Engineer: The target is an HNH nuclease domain-containing protein from Actinomycetota: MTTAGPRRAPRAERLRLAVERDGARCVWCGRAFGPLVPPTRDHLVPRVKGGPSWLENEVPACRRCNAERGHRGVVEWLEECGRRGWDPDAGAVERALDALEEAIAERGGQRRARAYVASQQRRLRR

The starting binder is a nanobody: QVQLQESGGGLVQAGGSLRLSCTTSGRTLFIYIMSWFRQAPGEEREFVGAIRLSDGSTYYADSVKGRFTISRDNAKNTFYLQMNSLKTEDTAVYYCAAGMSGTDFSSPEAVRYWGQGTQVTVSS

The predicted pose of the binder on its target:
């Protein structure tokens, strides 16, 4: 069992790591981060649906997209981003779901999040 | 799953032109970029150019800018690489590629789906 890694880092450090991993753009709309568009951490699996506060469950998103997504499913929200004509990074989202699946397998538990991830992975690849 | 099929490769004399086609099939809902890469023997895959599907913006490697043009025909699920003023240095296997990020497209590591490749040989 691996205990090292950024999942235990403070929120600010996890945001920095998420941006380093996924790039300095909102994964949902594609806007570059800057003074007018600051980054936030958006949970792939919402907390109310059992999502852990782990780096593997967090993607960089602008405040608008984080708020507007709400508790919508990952694939449902990606479809909406496409309808709006935005430039989402579905590859980063797919990689994040895969990483979260692996993290859950390593650490155990998280039954609700595991089911959610599996469902979203199937829909994304369908 | 997305399948990519290239066509149009062949032998052409230097100074000549050739048009490559890439037909896509399968689920393309989350594909945001289509691109061309090439690989000469003993070399790594090299970015040639890309088209962003949201707005049609095109991007080219410096080595082909002004000579190569990417376009698409949405009705046929096909995108093209028009290669003009070909040089012997353009000899390579050309790969059609599809990416799930509209902003990270010039690295082979950003590619989600690869075609099988089509040979282009430019003779002097």
């Amino acid at each position: 069992m691996t205990t090292a890694g950024p999942r235990r880092a403070p929120r600010a450090e996890r945001l920095r790591l998420a941006v380093e991993r996924d790039g300095a753009r909102c994964v949902w709309c594609g806007r570059a981060f800057g003074p007018l568009v600051p980054p936030t951490r958006d949970h792939l699996v919402p907390r109310v649906k059992g999502g852990p506060s782990w780096l593997e469950n967090e993607v960089p998103a602008c405040r608008r997209c984080n708020a507007e997504r709400g508790h919508r499913g990952v694939v449902e929200w990606l479809e909406e981003c496409g309808r709006r004509g935005w430039d989402p990074d579905a590859g980063a989202v797919e990689r994040a779901l895969d990483a979260l699946e692996e993290a859950i397998a390593e650490r155990g538990g998280q039954r609700r999040a595991r089911a959610y991830v599996a469902s979203q992975q199937r829909r994304l690849r369908r | 799953q997305v399948q990519l099929q290239e066509s149009g490769g062949g032998l052409v004399q230097a100074g000549g032109s050739l048009r490559l086609s890439c037909t896509t099939s399968g689920r393309t809902l989350f594909i945001y970029i289509m691109s061309w890469f090439r690989q000469a023997p003993g070399e790594e895959r090299e970015f040639v150019g890309a088209i962003r599907l949201s707005d049609g913006s095109t991007y080219y490697a410096d080595s082909v800018k002004g000579r190569f043009t990417i376009s698409r025909d949405n009705a046929k699920n096909t995108f093209y690489l028009q290669m003009n003023s070909l040089k012997t240095e353009d000899t390579a296997v050309y790969y059609c590629a599809a990416g799930m990020s509209g902003t990270d497209f010039s690295s082979p590591e950003a590619v989600r789906y690869w075609g099988q490749g089509t040979q282009v040989t430019v003779s002097s």

Where do they meet?

Analyst: The site includes the target's helical residues V75, L78, E79, A90, G91, E94 and R123 to R125, and its loop residues R25, D87 to D89 and R126. Numbering is sequential along each chain, with no antibody scheme. All structures and binding effects here are computed, and none has been tested experimentally.

Engineer: What does the first trial, R52N in CDR2, do?

Analyst: It is expected to hurt badly. The arginine only grazes target D87, yet with asparagine the nanobody has no reliable placement. Losing a positive charge near that aspartate may matter, but so faint a contact hardly explains the size of the effect.

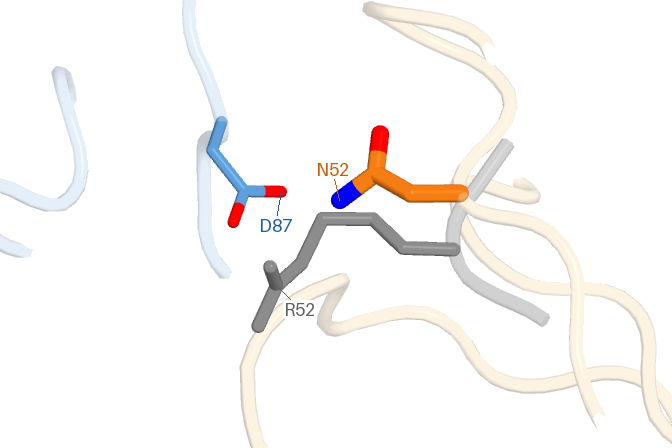
R52N beside target D87, with the old side chain gray, the new one orange and the target blue. Here and below, any dashes link polar atoms that lie close in one sampled model; the discussion ignores those that don't recur across predictions.

Engineer: And S54G, in the same loop?

Analyst: That mutation is expected to hurt. Serine hydrogen-bonds to target D87, while the glycine variant's pose is uncertain. Glycine has no hydroxyl and loosens the backbone, and either could contribute.

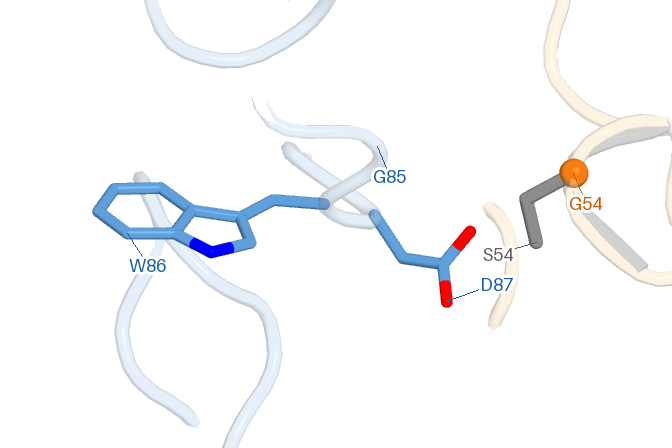
S54G laid onto the earlier pose, near target G85, W86 and D87.

Engineer: What about F30V in CDR1?

Analyst: It is expected to hurt severely. The phenylalanine lies against target V75, L78, E79 and L124, a largely nonpolar helical patch. Valine yields no dependable pose, probably because it is too short to cover that surface.

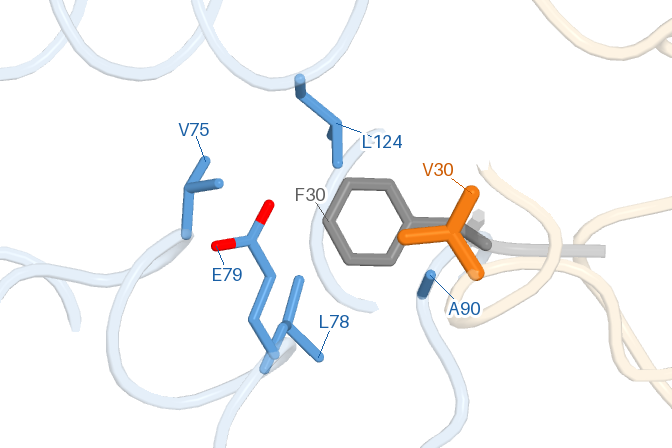
F30V among target V75, L78, E79, A90 and L124.

Engineer: Back at binder position 54, how does S54N fare?

Analyst: It is expected to make little difference. Asparagine keeps the hydrogen bond to target D87 and also rests against it. Together with the glycine result, this suggests that a small polar partner is what counts. Serine stays.

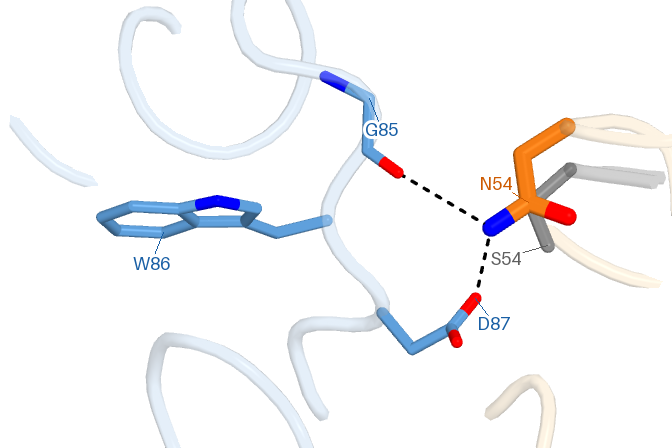
S54N beside target G85, W86 and D87.

Engineer: Next is R27Y in CDR1.

Analyst: This is expected to help, and it gives the best design so far. Arginine hydrogen-bonds to the backbone of target R123 and leans on R126. Tyrosine keeps only the R126 contact, while binder R112 gains packing against target E94. A neutral ring may suit this arginine-rich stretch, though the contacts don't establish that.

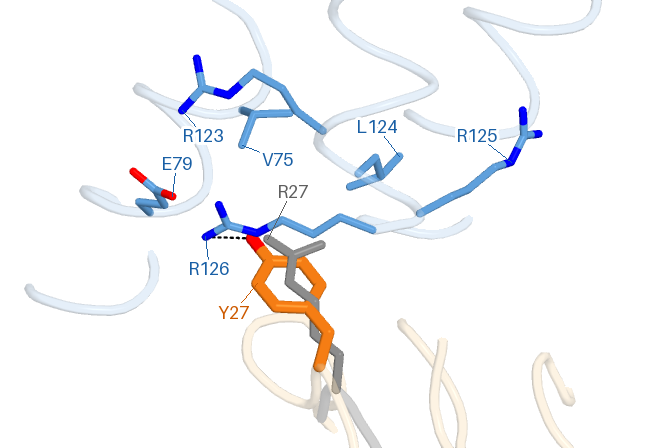
R27Y with target E79 and R123 to R126.

Engineer: With tyrosine carried forward, what does T103F in CDR3 do?

Analyst: Here it is expected to hurt greatly. Threonine sits against target R25, and the phenylalanine variant cannot be placed with confidence. The larger side chain may be hard to accommodate in this particular design.

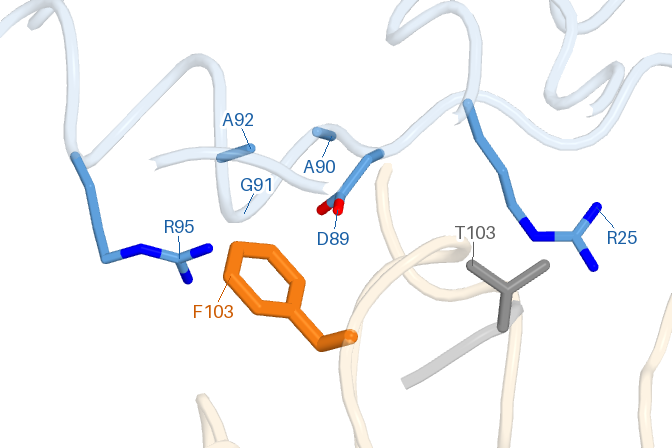
T103F laid onto the earlier pose, near target R25, D89 to A92 and R95.

Engineer: And the pair F30L/S101N?

Analyst: Together they are expected to hurt badly. Beforehand, binder F30 covers target V75, L78, E79, A90 and L124, and S101 in CDR3 just brushes target D89. Afterward, no trustworthy pose emerges. Losing the aromatic ring would fit the valine result, but this trial cannot apportion the blame.

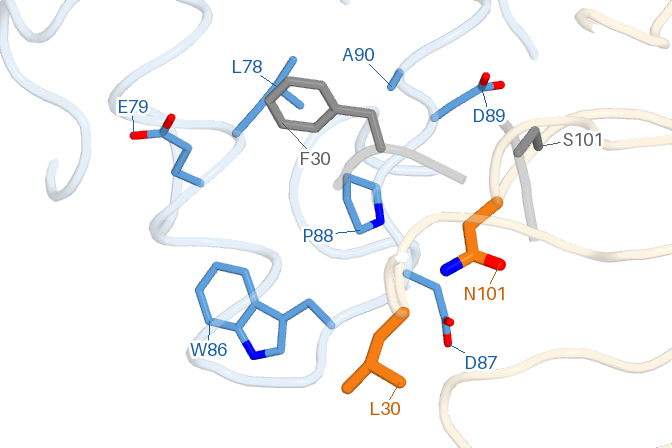
F30L/S101N laid onto the earlier pose, with target L78, E79 and W86 to A90.

Engineer: What happens with I33S in CDR1?

Analyst: It is expected to help, so it joins R27Y in the best design so far. Neither isoleucine nor serine makes steady contact with the target. Elsewhere, binder R52 now packs against target D87 and binder M100 against target G91, while binder R112 loses its packing with target E94. The benefit looks indirect, perhaps through a shift in how the loops sit.

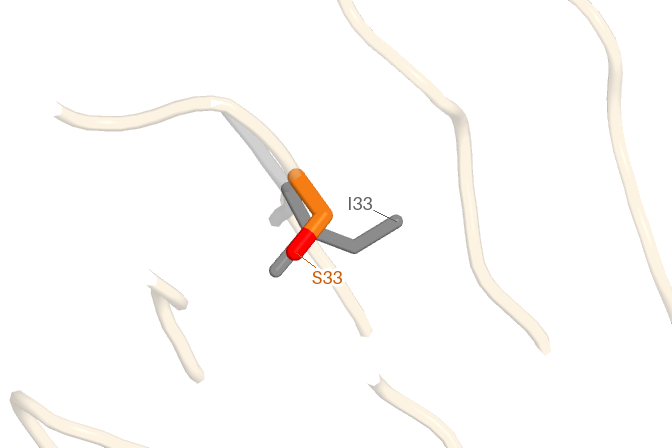
I33S, with no target residue near enough to be drawn.

Engineer: How about S101A on that design?

Analyst: Small as it is, the mutation is expected to hurt a great deal. Serine rests against target D89, and alanine leaves the pose unresolved. Serine also hydrogen-bonds to that aspartate in the starting model, so its hydroxyl plausibly matters.

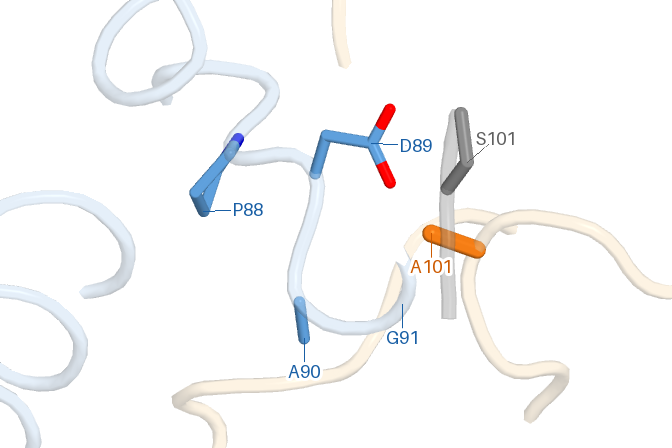
S101A beside target P88, D89, A90 and G91.

Engineer: And M100Y, next door?

Analyst: That is also expected to hurt severely. Methionine nestles against target A90, G91 and L124, and its backbone hydrogen-bonds to the backbones of the first two. The tyrosine variant has no convincing placement. A rigid, bulky ring may not fit where the flexible chain does, which could disrupt the backbone pairing too.

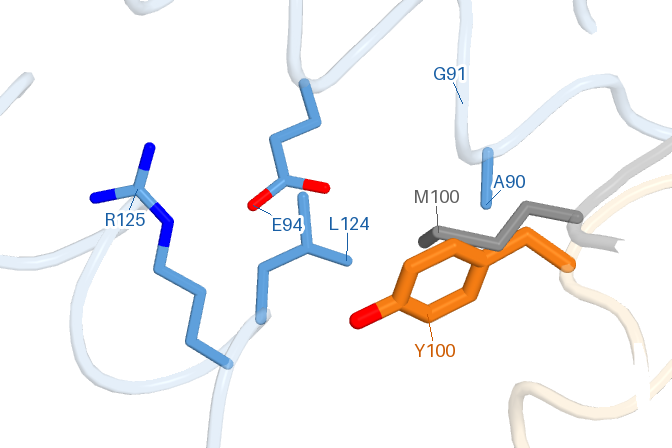
M100Y among target A90, G91, E94, L124 and R125.

Engineer: What does L29N/T103F give?

Analyst: The pair is expected to help, and both mutations are carried forward. In CDR1, leucine lies against target E79, which asparagine only skims. In CDR3, phenylalanine keeps threonine's contact with target R25 and also reaches D87, and aromatic rings can stack well against arginine. Yet T103F alone is expected to hurt greatly in the earlier design. L29N, the intervening I33S or both may account for the reversal, so neither new mutation earns the credit alone.

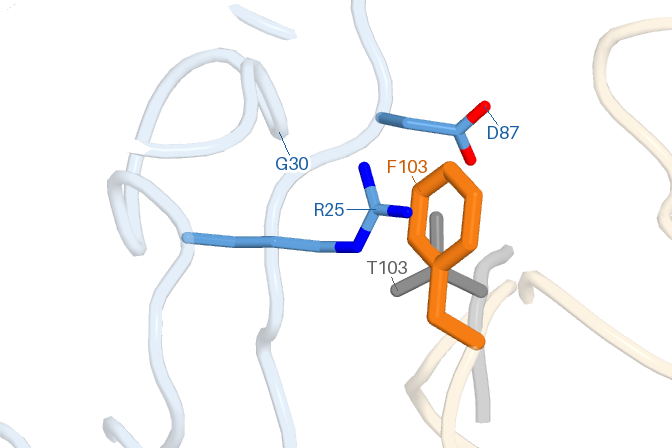
T103F with target R25, G30 and D87.

Engineer: What if Y27R now restores the arginine?

Analyst: Predicted binding is essentially unchanged, and tyrosine stays. Arginine keeps the contact with target R126, forms a salt bridge with E79 and hydrogen-bonds to the backbones of R123 and R126. Meanwhile binder M100 loses its packing against target L124. These changes may cancel, and tyrosine's earlier advantage seems to depend on the surrounding sequence.

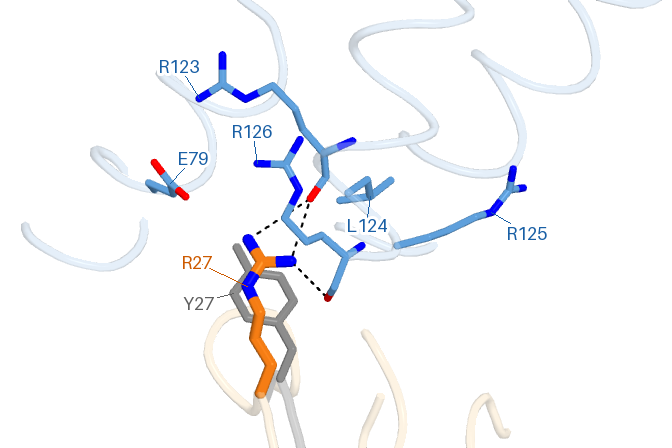
Y27R near target E79 and R123 to R126.

Engineer: How does R112D in CDR3 turn out?

Analyst: It is expected to hurt. Arginine packs against target E94 and forms a salt bridge with it, despite the target's positive R125 nearby. Aspartate instead puts a negative charge beside that glutamate. Binder R52 gains a salt bridge with target D87, and binder M100 gains contact with target E94, but these apparently fail to compensate.

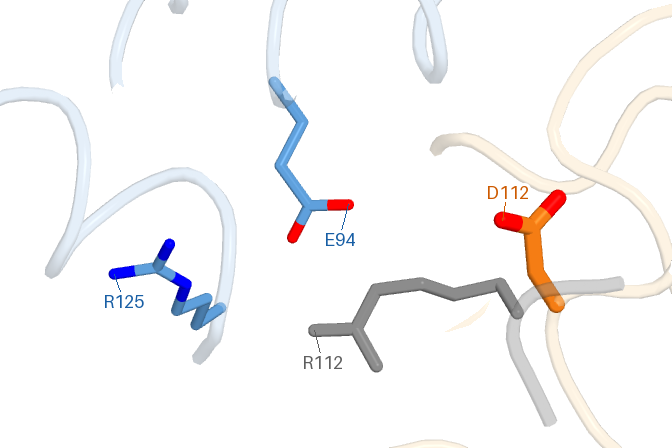
R112D with target E94 and R125.

Engineer: And Y32L in CDR1?

Analyst: This one is expected to hurt heavily. Both side chains rest on target P88, although binder M100 loses its packing against target G91. The ring may help support CDR3, but the contacts explain little of so large a drop.

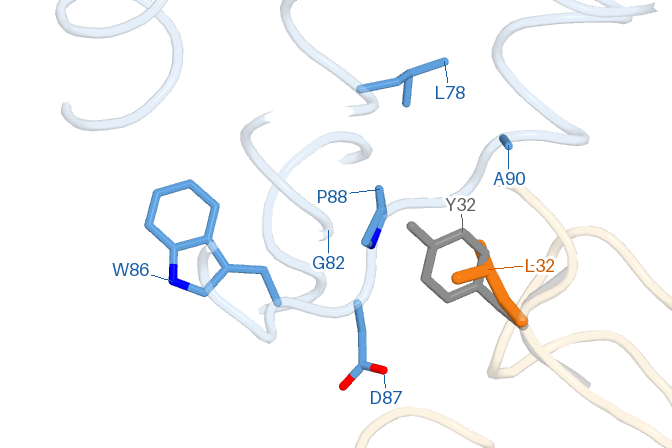
Y32L near target L78, G82, W86, P88 and A90.

Engineer: What about D104Y in CDR3?

Analyst: No real change is expected, so aspartate remains. It has no steady target contact, and tyrosine makes only glancing ones with target D22 to R25 and D89. Merely reaching more surface seems to add little.

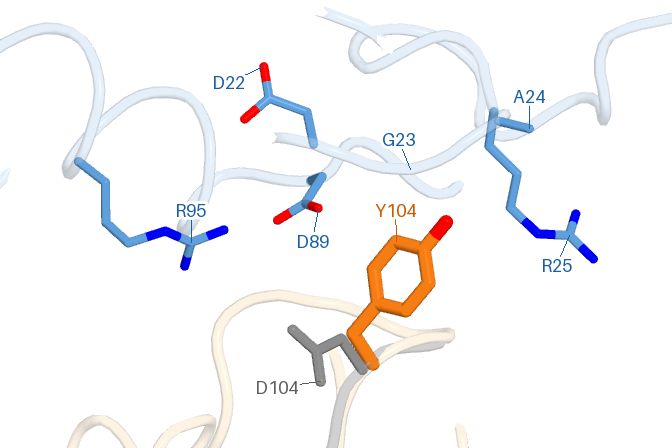
D104Y near target D22 to R25, D89 and R95.

Engineer: And Y27W/Y32N?

Analyst: The combination is expected to hurt badly. Binder Y27 lies against target R126 and binder Y32 against target P88, whereas the double mutant has no reliable pose. Losing the ring at position 32 would agree with the leucine result, but tryptophan's own effect is unknown.

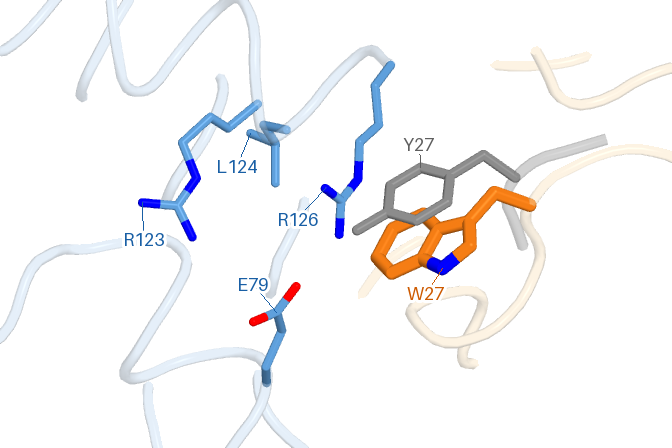
Y27W laid onto the earlier pose, beside target E79, R123, L124 and R126.

Engineer: Which design comes out best overall?

Analyst: The one carrying R27Y/L29N/I33S/T103F, which is predicted to bind far better than the start: QVQLQESGGGLVQAGGSLRLSCTTSGYTNFIYSMSWFRQAPGEEREFVGAIRLSDGSTYYADSVKGRFTISRDNAKNTFYLQMNSLKTEDTAVYYCAAGMSGFDFSSPEAVRYWGQGTQVTVSS

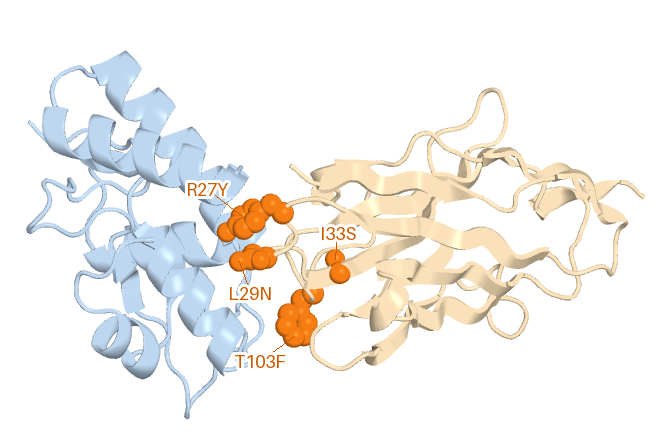
The whole final complex, with the target pale blue, the binder pale orange and the side chains that differ from the start as orange spheres.

Engineer: So what does this target want from a binder?

Analyst: In a confidently modelled interface, the predictions favor aromatic F30 on the target's nonpolar helical patch, Y32 on target P88, and flexible M100 with its backbone paired to target A90 and G91. Binder Q1 adds backbone hydrogen bonds to target R125 and R126.

The target's acidic residues favor polar or positive partners: binder R52 and a serine or asparagine at 54 near target D87, binder S101 near target D89, and binder R112 against target E94. Binder position 27 accepts tyrosine or arginine in the final setting, serine is preferred to isoleucine at 33, and F103 is favored only in the design that also has N29 and S33.

The predictions argue against smaller, nonaromatic side chains at binder positions 30 and 32, asparagine at 52, glycine at 54, a bulky ring at 100, losing the hydroxyl at 101 and a negative charge at 112.